Scientist: The target is a helix-turn-helix conjugative transposon-like domain-containing protein from Brevibacillus, possibly just one domain of it. The starting design is an 88-residue minibinder.

Target: MSLLTLVKRAQNNDESAMVEIIERFEPKIRKSLRFTDISVREDIHQEIVFRMIKAVKSYRLANESNRLIDREPL

Starting design: DNIPVVLFVEKDNGEVEEEEVIEAPPGPPPPPGPRVLVLVFVILDENGEIIMSFVIIIPLNGRPLTEEEERLIEEALERVEEIIERLQ

Computed backbone of the complex, before any changes:
């Protein structure tokens, strides 16, 4: 299923879609944790997941064609 | 002090186009205990057009971002946008 479709479902309170999004990015999250100390890695992992959920829910699908990075909505 | 930015560029089918660490300290390993980690995910279609992008900012010390950190992150994100424009 495309990521765009999953995001639309997750924004409409579909928890299964949110889980699928997080699982798709899990390998990348693990790669990023190489920059963290092993003693805090699990805590940082949960923070990344929390922040990813917030980012998915705040992502603007209809009004932000052609934005390179979602920095600030206008 | 640099804020490490990890950039992931991939197609919607999961094929990796680019993985980079931007704004890492030059030469040496990342500094011990960076205060902020920035993750940027960019999803492209088959033509290289951006379908979606996500920016995730993680305060590693558990404290809110300072104004200085927010400014440094904005500067780093401007550099990311320049890199992405060159990929297109």
């Amino acid at each position: 299923m495309s990521l765009l479709t999953l995001v639309k479902r997750a924004q409409n309170n579909d928890e299964s879609a949110m889980v699928e999004i997080i699982e798709r990015f899990e390998p990348k999250i693990r790669k990023s944790l190489r920059f963290t100390d092993i003693s805090v890695r699990e805590d940082i992992h949960q923070e990344i997941v929390f922040r990813m959920i917030k980012a998915v829910k705040s992502y603007r699908l209809a009004n932000e064609s052609n934005r390179l990075i979602d920095r600030e909505p206008l | 002090d640099n804020i490490p930015v990890v950039l992931f560029v991939e197609k919607d089918n999961g094929e990796v186009e680019e993985e980079e660490v931007i704004e890492a300290p030059p030469g040496p390993p990342p500094p011990p205990g960076p205060r902020v980690l920035v993750l940027v995910f960019v999803i492209l279609d088959e033509n290289g057009e951006i379908i979606m992008s996500f920016v995730i900012i993680i305060p590693l010390n558990g404290r809110p971002l300072t104004e200085e950190e927010e400014r440094l992150i904005e500067e780093a994100l401007e550099r990311v946008e320049e890199i992405i424009e060159r990929l297109q």

What is the site like?

Colleague: It spans several target helices and their loops, mixing nonpolar residues such as L3, F25, I48 and M52 with basic ones such as K28, K31 and R71. The binder meets it with four strands and a helix. All structures and outcomes here are computed, not measured.

Scientist: Each trial makes swaps in the template, meaning the best binder so far. What would you expect E74D + L77D to do to binding?

Colleague: Probably weaken it, so the template stays. On the binder's helix, E74 forms a salt bridge with the target's R71, and L77 lies against the same arginine. The variant has no reliable pose. Aspartate may be too short for the bridge or too polar to replace leucine, despite its complementary charge.

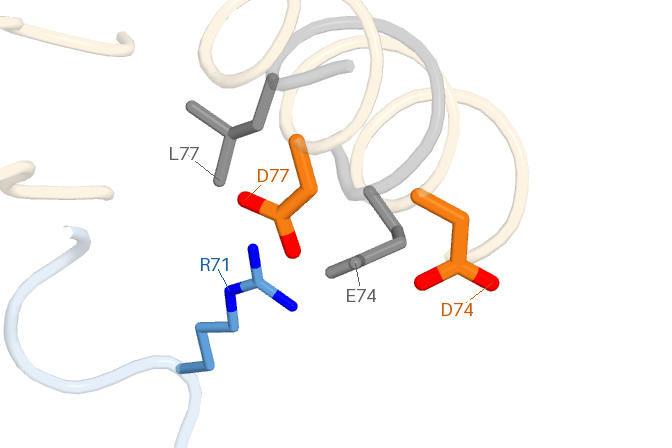
Binder swaps E74D and L77D beside target R71, with old side chains in gray, new ones in orange and target residues in blue. Only one of the repeated predictions is pictured each time, with dashes for its possible hydrogen bonds; the description keeps to bonds found in a majority of the models.

Scientist: With G33L + I58V, does the binder become less sticky?

Colleague: No, it is predicted to be stickier, and this becomes the template. The binder's loop residue G33 has no lasting contact, whereas leucine reaches the target's D37. On strand 4, the smaller V58 keeps the target's I48 but lets go of E47. Added loop packing may help, though neither swap is tested alone.

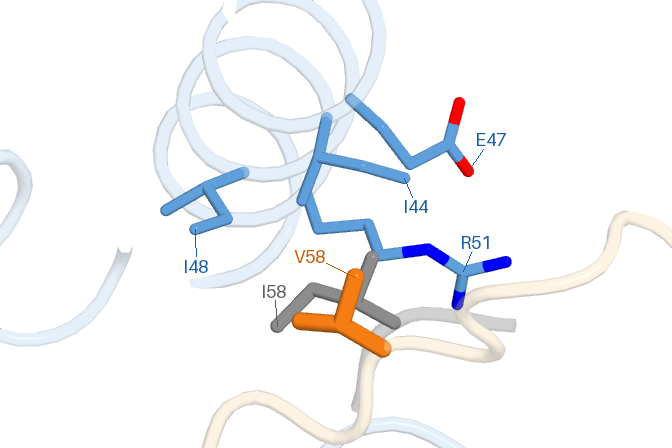
Binder swap I58V with target I44, E47, I48 and R51.

Scientist: Is E10V + E19R deleterious to binding?

Colleague: Yes, severely so in the prediction, and the template stands. The binder's E10, on strand 1, pairs with the target's K28, while E19, on strand 2, pairs with K31 and R34. No dependable pose remains. Both swaps remove an acid, and arginine may also be repelled by that basic patch.

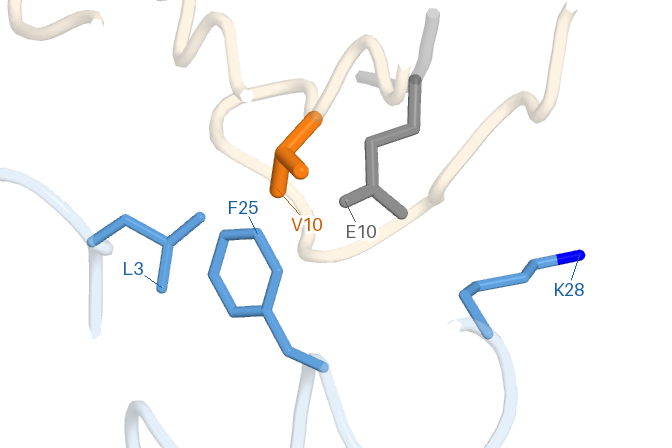
Binder swap E10V with target L3, F25 and K28.

Scientist: Can M52Q + E74N be regarded as beneficial?

Colleague: No, it is predicted to be highly detrimental and is dropped. The binder's M52, on strand 4, nestles against the target's L3, V7 and Y59, and E74 bridges to R71. The variant cannot be placed with confidence. Glutamine brings a polar amide to a greasy surface and asparagine lacks the charge, so either could be responsible.

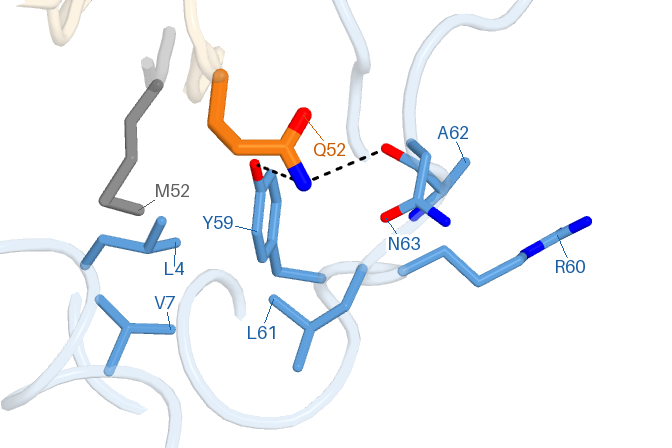
Binder swap M52Q with target L4, V7, Y59 and neighboring residues.

Scientist: What should P4N + E10M do to the strength of binding?

Colleague: Probably strengthen it greatly, and both swaps enter the template. On strand 1, position 4 gives up its contact with the target's F35. Position 10 trades its salt bridge to K28 for packing against the target's L3, R24 and F25. The pose moves, and the binder's F8 and V16 also reach F25. Long, flexible methionine plausibly completes a nonpolar cluster there, although P4N may contribute.

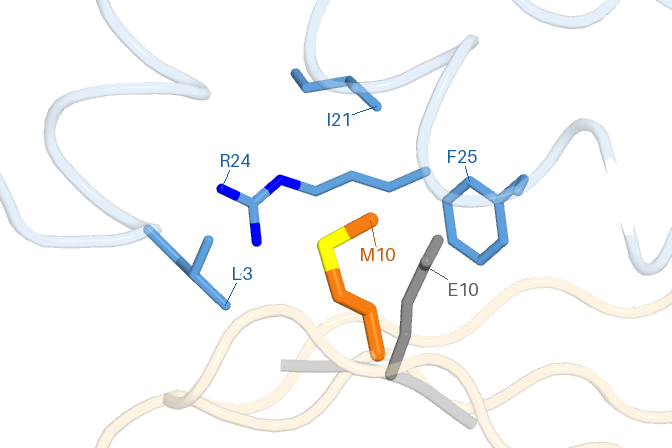
Binder swap E10M with target L3, I21, R24 and F25, the old binder overlaid on the new pose.

Scientist: Does F8M + I56P make the binder less sticky?

Colleague: Yes, far less sticky by prediction, so we keep the template. The binder's F8 touches the target's F25 and K28, but methionine keeps only K28. P56 still meets the target's R51 and M52, yet proline lacks a backbone NH and may distort strand 4. The binder shifts, pulling its M10 off the target's L3 and R24.

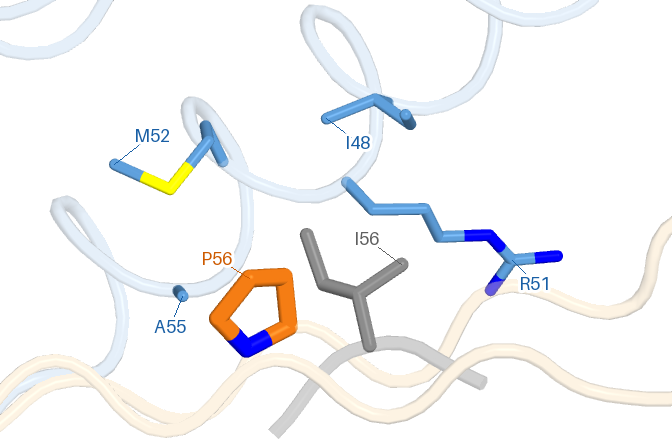
Binder swap I56P with target I48, R51, M52 and A55.

Scientist: Would M52G + L60S be deleterious?

Colleague: Yes, strongly deleterious as modelled, and it is set aside. In this template, the binder's M52 lies against the target's V7, V56 and Y59, and its loop residue L60 against T36 and I44. The variant finds no trustworthy pose, perhaps because it strips nonpolar bulk from two separate patches.

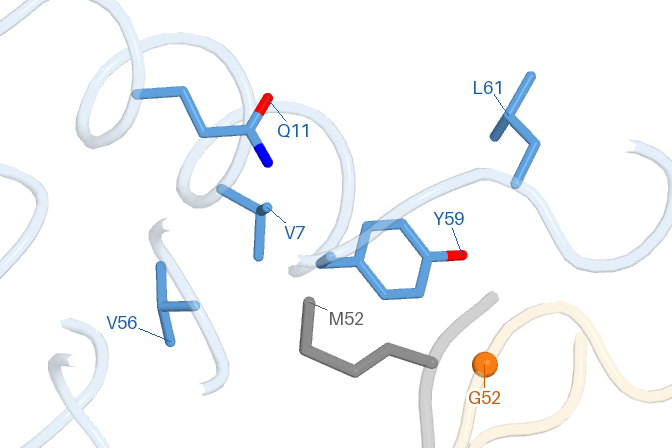
Binder swap M52G with target V7, Q11, V56, Y59 and L61.

Scientist: Is F41L + I51L beneficial for engaging the target?

Colleague: No, it is computed to be detrimental, leaving the template unchanged. On strand 3, F41 contacts the target's F25, I29 and M52, whereas leucine meets F25 and K28. On strand 4, I51 covers the target's L3, L4 and V7, but leucine retains only L4. The pose also changes. Both replacements are hydrophobic, which suggests that shape matters too.

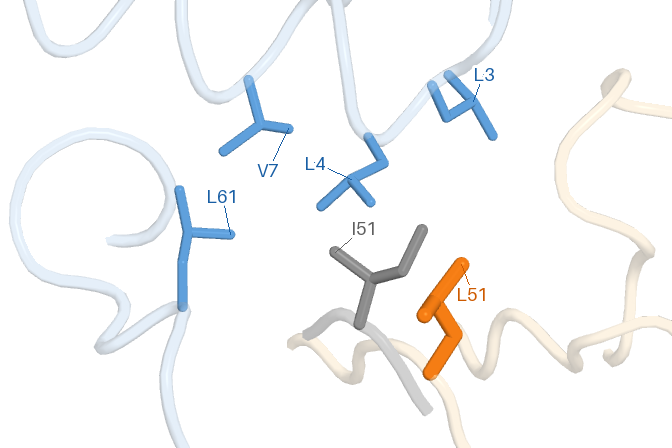
Binder swap I51L with target L3, L4, V7 and L61.

Scientist: What do you expect from M10L + E18R?

Colleague: Probably much weaker binding, so the template holds. Of the target's L3, R24 and F25, leucine at position 10 keeps only F25. On strand 2, E18 lies against the target's K28 and forms a salt bridge with K31, while arginine holds neither. The binder repositions, and its F8 and V16 leave F25. Leucine may lack methionine's reach, though the charge reversal clouds that reading.

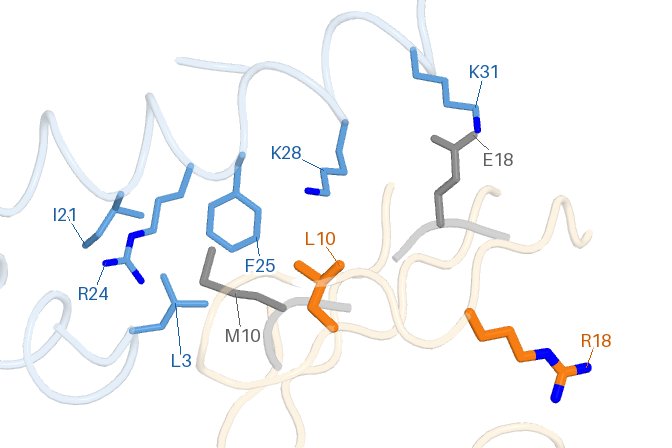
Binder swaps M10L and E18R with target L3, I21, R24, F25, K28 and K31.

Scientist: Is the E18D + M52S variant less sticky?

Colleague: Yes, it is predicted to be much less sticky and is not kept. It has no convincing pose. Aspartate shortens the acid that reaches the target's K31, and serine is too small and polar to cover V7, V56 and Y59. The binder's M52 looks important, although each of its replacements comes with another swap.

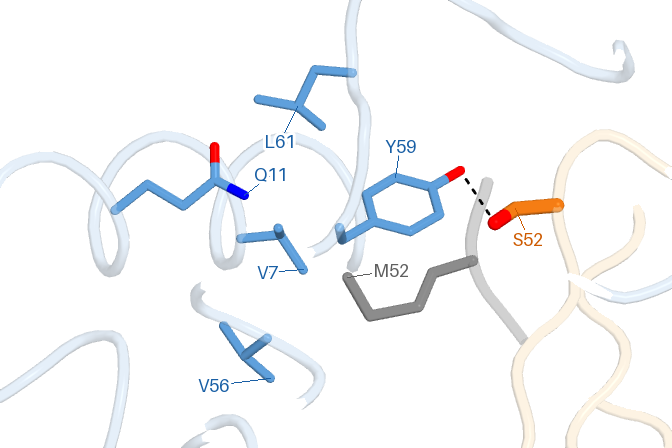
Binder swap M52S with target V7, Q11, V56, Y59 and L61.

Scientist: Is G14Y + S53L deleterious?

Colleague: Yes, the predicted harm is large, and the template remains. The binder's G14, on strand 2, only grazes the target's R24, and S53, on strand 4, only brushes Y59. Tyrosine now rests on R24 and leucine on R67. But the pose moves, separating the binder's F8 from F25 and its M10 from L3 and R24. The added bulk may displace better packing.

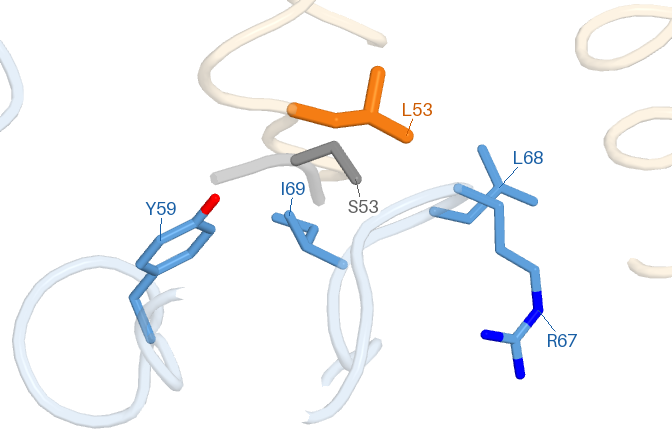
Binder swap S53L with target Y59, R67, L68 and I69.

Scientist: Could F8E + I56W count as beneficial?

Colleague: No, it is expected to be very detrimental and is discarded. Glutamate at position 8 stays beside the target's K28 but loses F25. Tryptophan at 56 keeps the target's M52 but loses R51. Again the binder shifts, and its M10 leaves L3 and R24. An acid probably suits F25 poorly, and tryptophan may be too large for its spot.

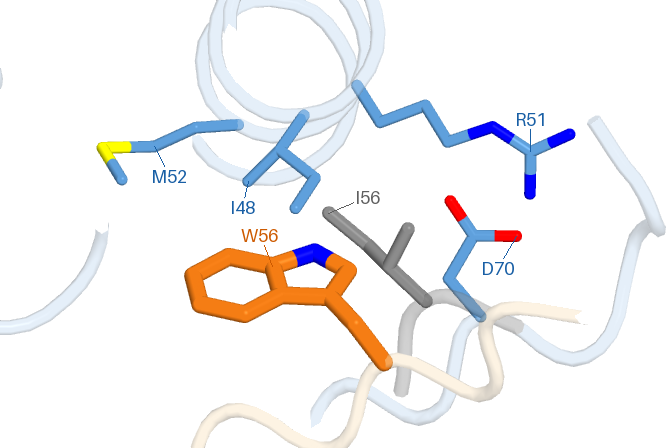
Binder swap I56W with target I48, R51, M52 and D70.

Scientist: What would A24I + I51F do to binding, if anything?

Colleague: Probably weaken it sharply, so neither swap carries forward. The binder's loop position 24 has no stable target contact before or after. F51 keeps isoleucine's contacts with the target's L3, L4 and V7 and adds L61. The contacts do not explain the drop.

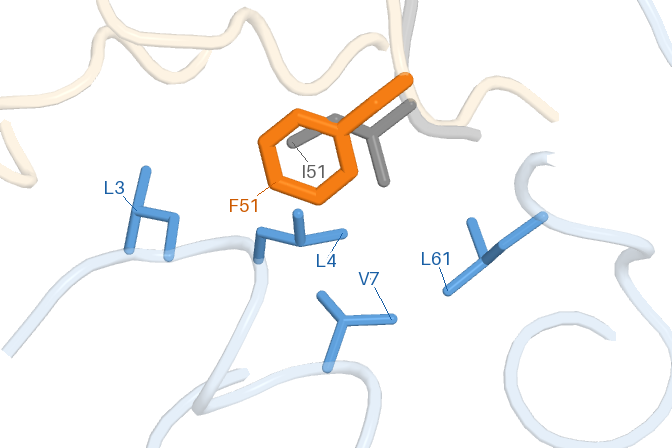
Binder swap I51F with target L3, L4, V7 and L61.

Scientist: With D1G + F8W + V21I, is the binder less sticky?

Colleague: No, it is modelled as stickier and becomes the template. Binder positions 1 and 21 make no lasting target contact either way. W8 keeps the target's F25 and K28 and extends to I29 and S32, while strand 4 gains contacts with the target's R71 and L74. The broader aromatic ring is a plausible cause, but it is not tested alone.

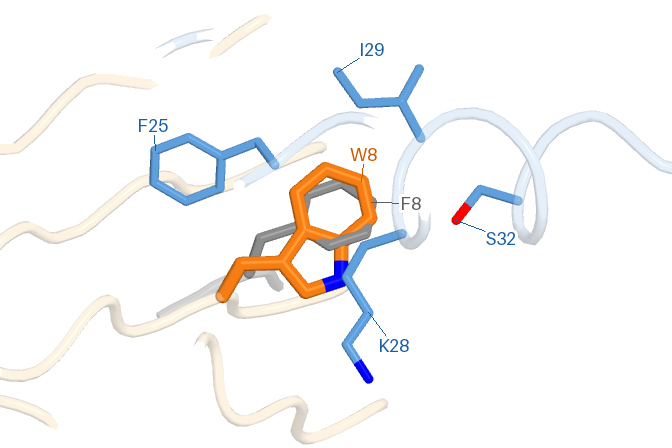
Binder swap F8W with target F25, K28, I29 and S32.

Scientist: Is N4L + V6Y deleterious to binding?

Colleague: Yes, it is predicted to be deleterious, and the template stays. On strand 1, leucine reaches the target's F35, which asparagine does not, and tyrosine lies against S32, which valine hardly meets. The binder's E18 loses its salt bridge to K31, but the contacts give no clear reason why the extra packing fails to help.

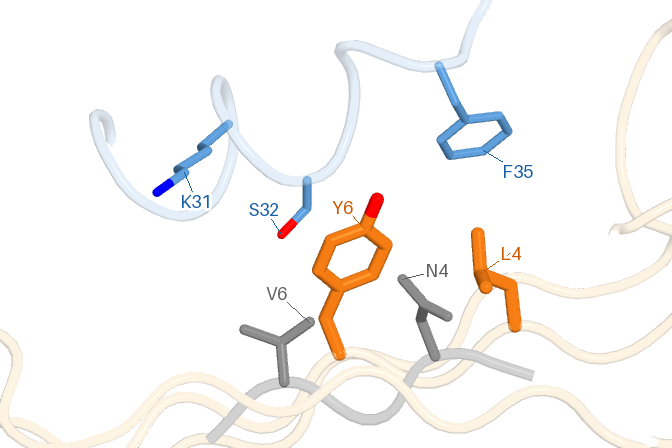
Binder swaps N4L and V6Y with target K31, S32 and F35.

Scientist: Can K11D + E18K + E85R be regarded as beneficial?

Colleague: No, it is about neutral in the prediction, so the template is retained. Binder position 11 only skims the target's L3 either way. K18 loses the contact with K28 and the bridge to K31, while R85, on the helix, newly meets the target's L68. As the pose shifts, the binder's W8 leaves F25 and I29 but touches K31 and hydrogen bonds to S32. Gains may offset losses, and the E18 bridge appears dispensable in this combination.

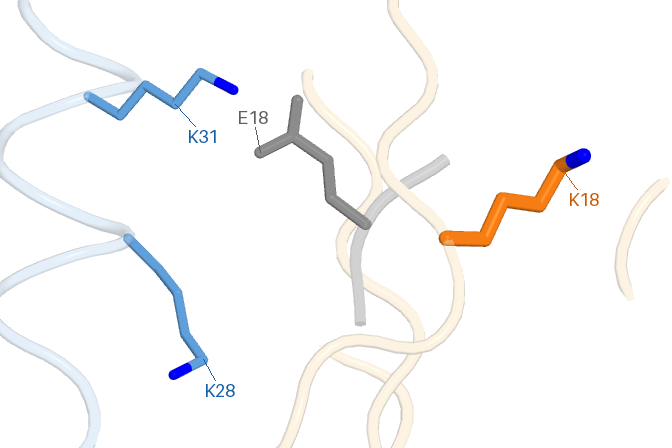
Binder swap E18K with target K28 and K31.

Scientist: Which design is best overall?

Colleague: The one carrying D1G + P4N + F8W + E10M + V21I + G33L + I58V. It has a confidently modelled interface and is predicted to bind far better than the start.

Final design: GNINVVLWVMKDNGEVEEEEIIEAPPGPPPPPLPRVLVLVFVILDENGEIIMSFVIIVPLNGRPLTEEEERLIEEALERVEEIIERLQ

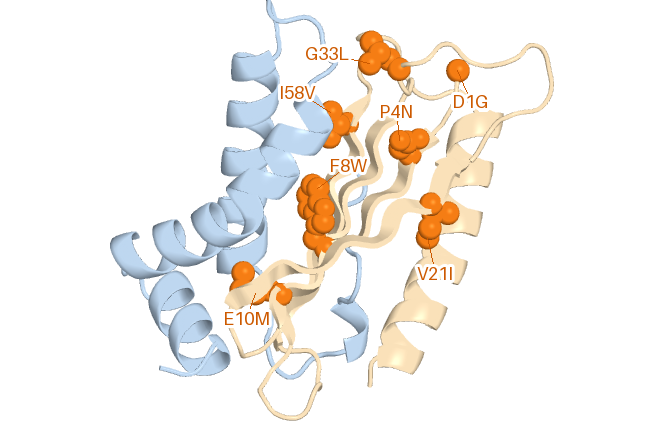
The whole final complex, with the target in pale blue, the binder in pale orange and side chains that differ from the start as orange spheres.

Scientist: What does this target want from a binder?

Colleague: The predictions favor well-fitted nonpolar packing, with the caveat that swaps are always judged in groups. Around the target's F25, they favor a large aromatic at binder position 8, methionine at 10 and phenylalanine at 41. On strand 4, they favor isoleucine at 51 against the target's L3, L4 and V7, methionine at 52 against V7, V56 and Y59, and isoleucine at 56 against R51 and M52. The binder's E74 and L77 appear worth keeping beside the target's R71.

They disfavor small or polar residues at binder position 52, proline or tryptophan at 56, and added bulk at 14 and 53 together. Extra contacts alone do not ensure a predicted gain, and several of the weaker designs pull the binder's M10 away from the target's L3 and R24.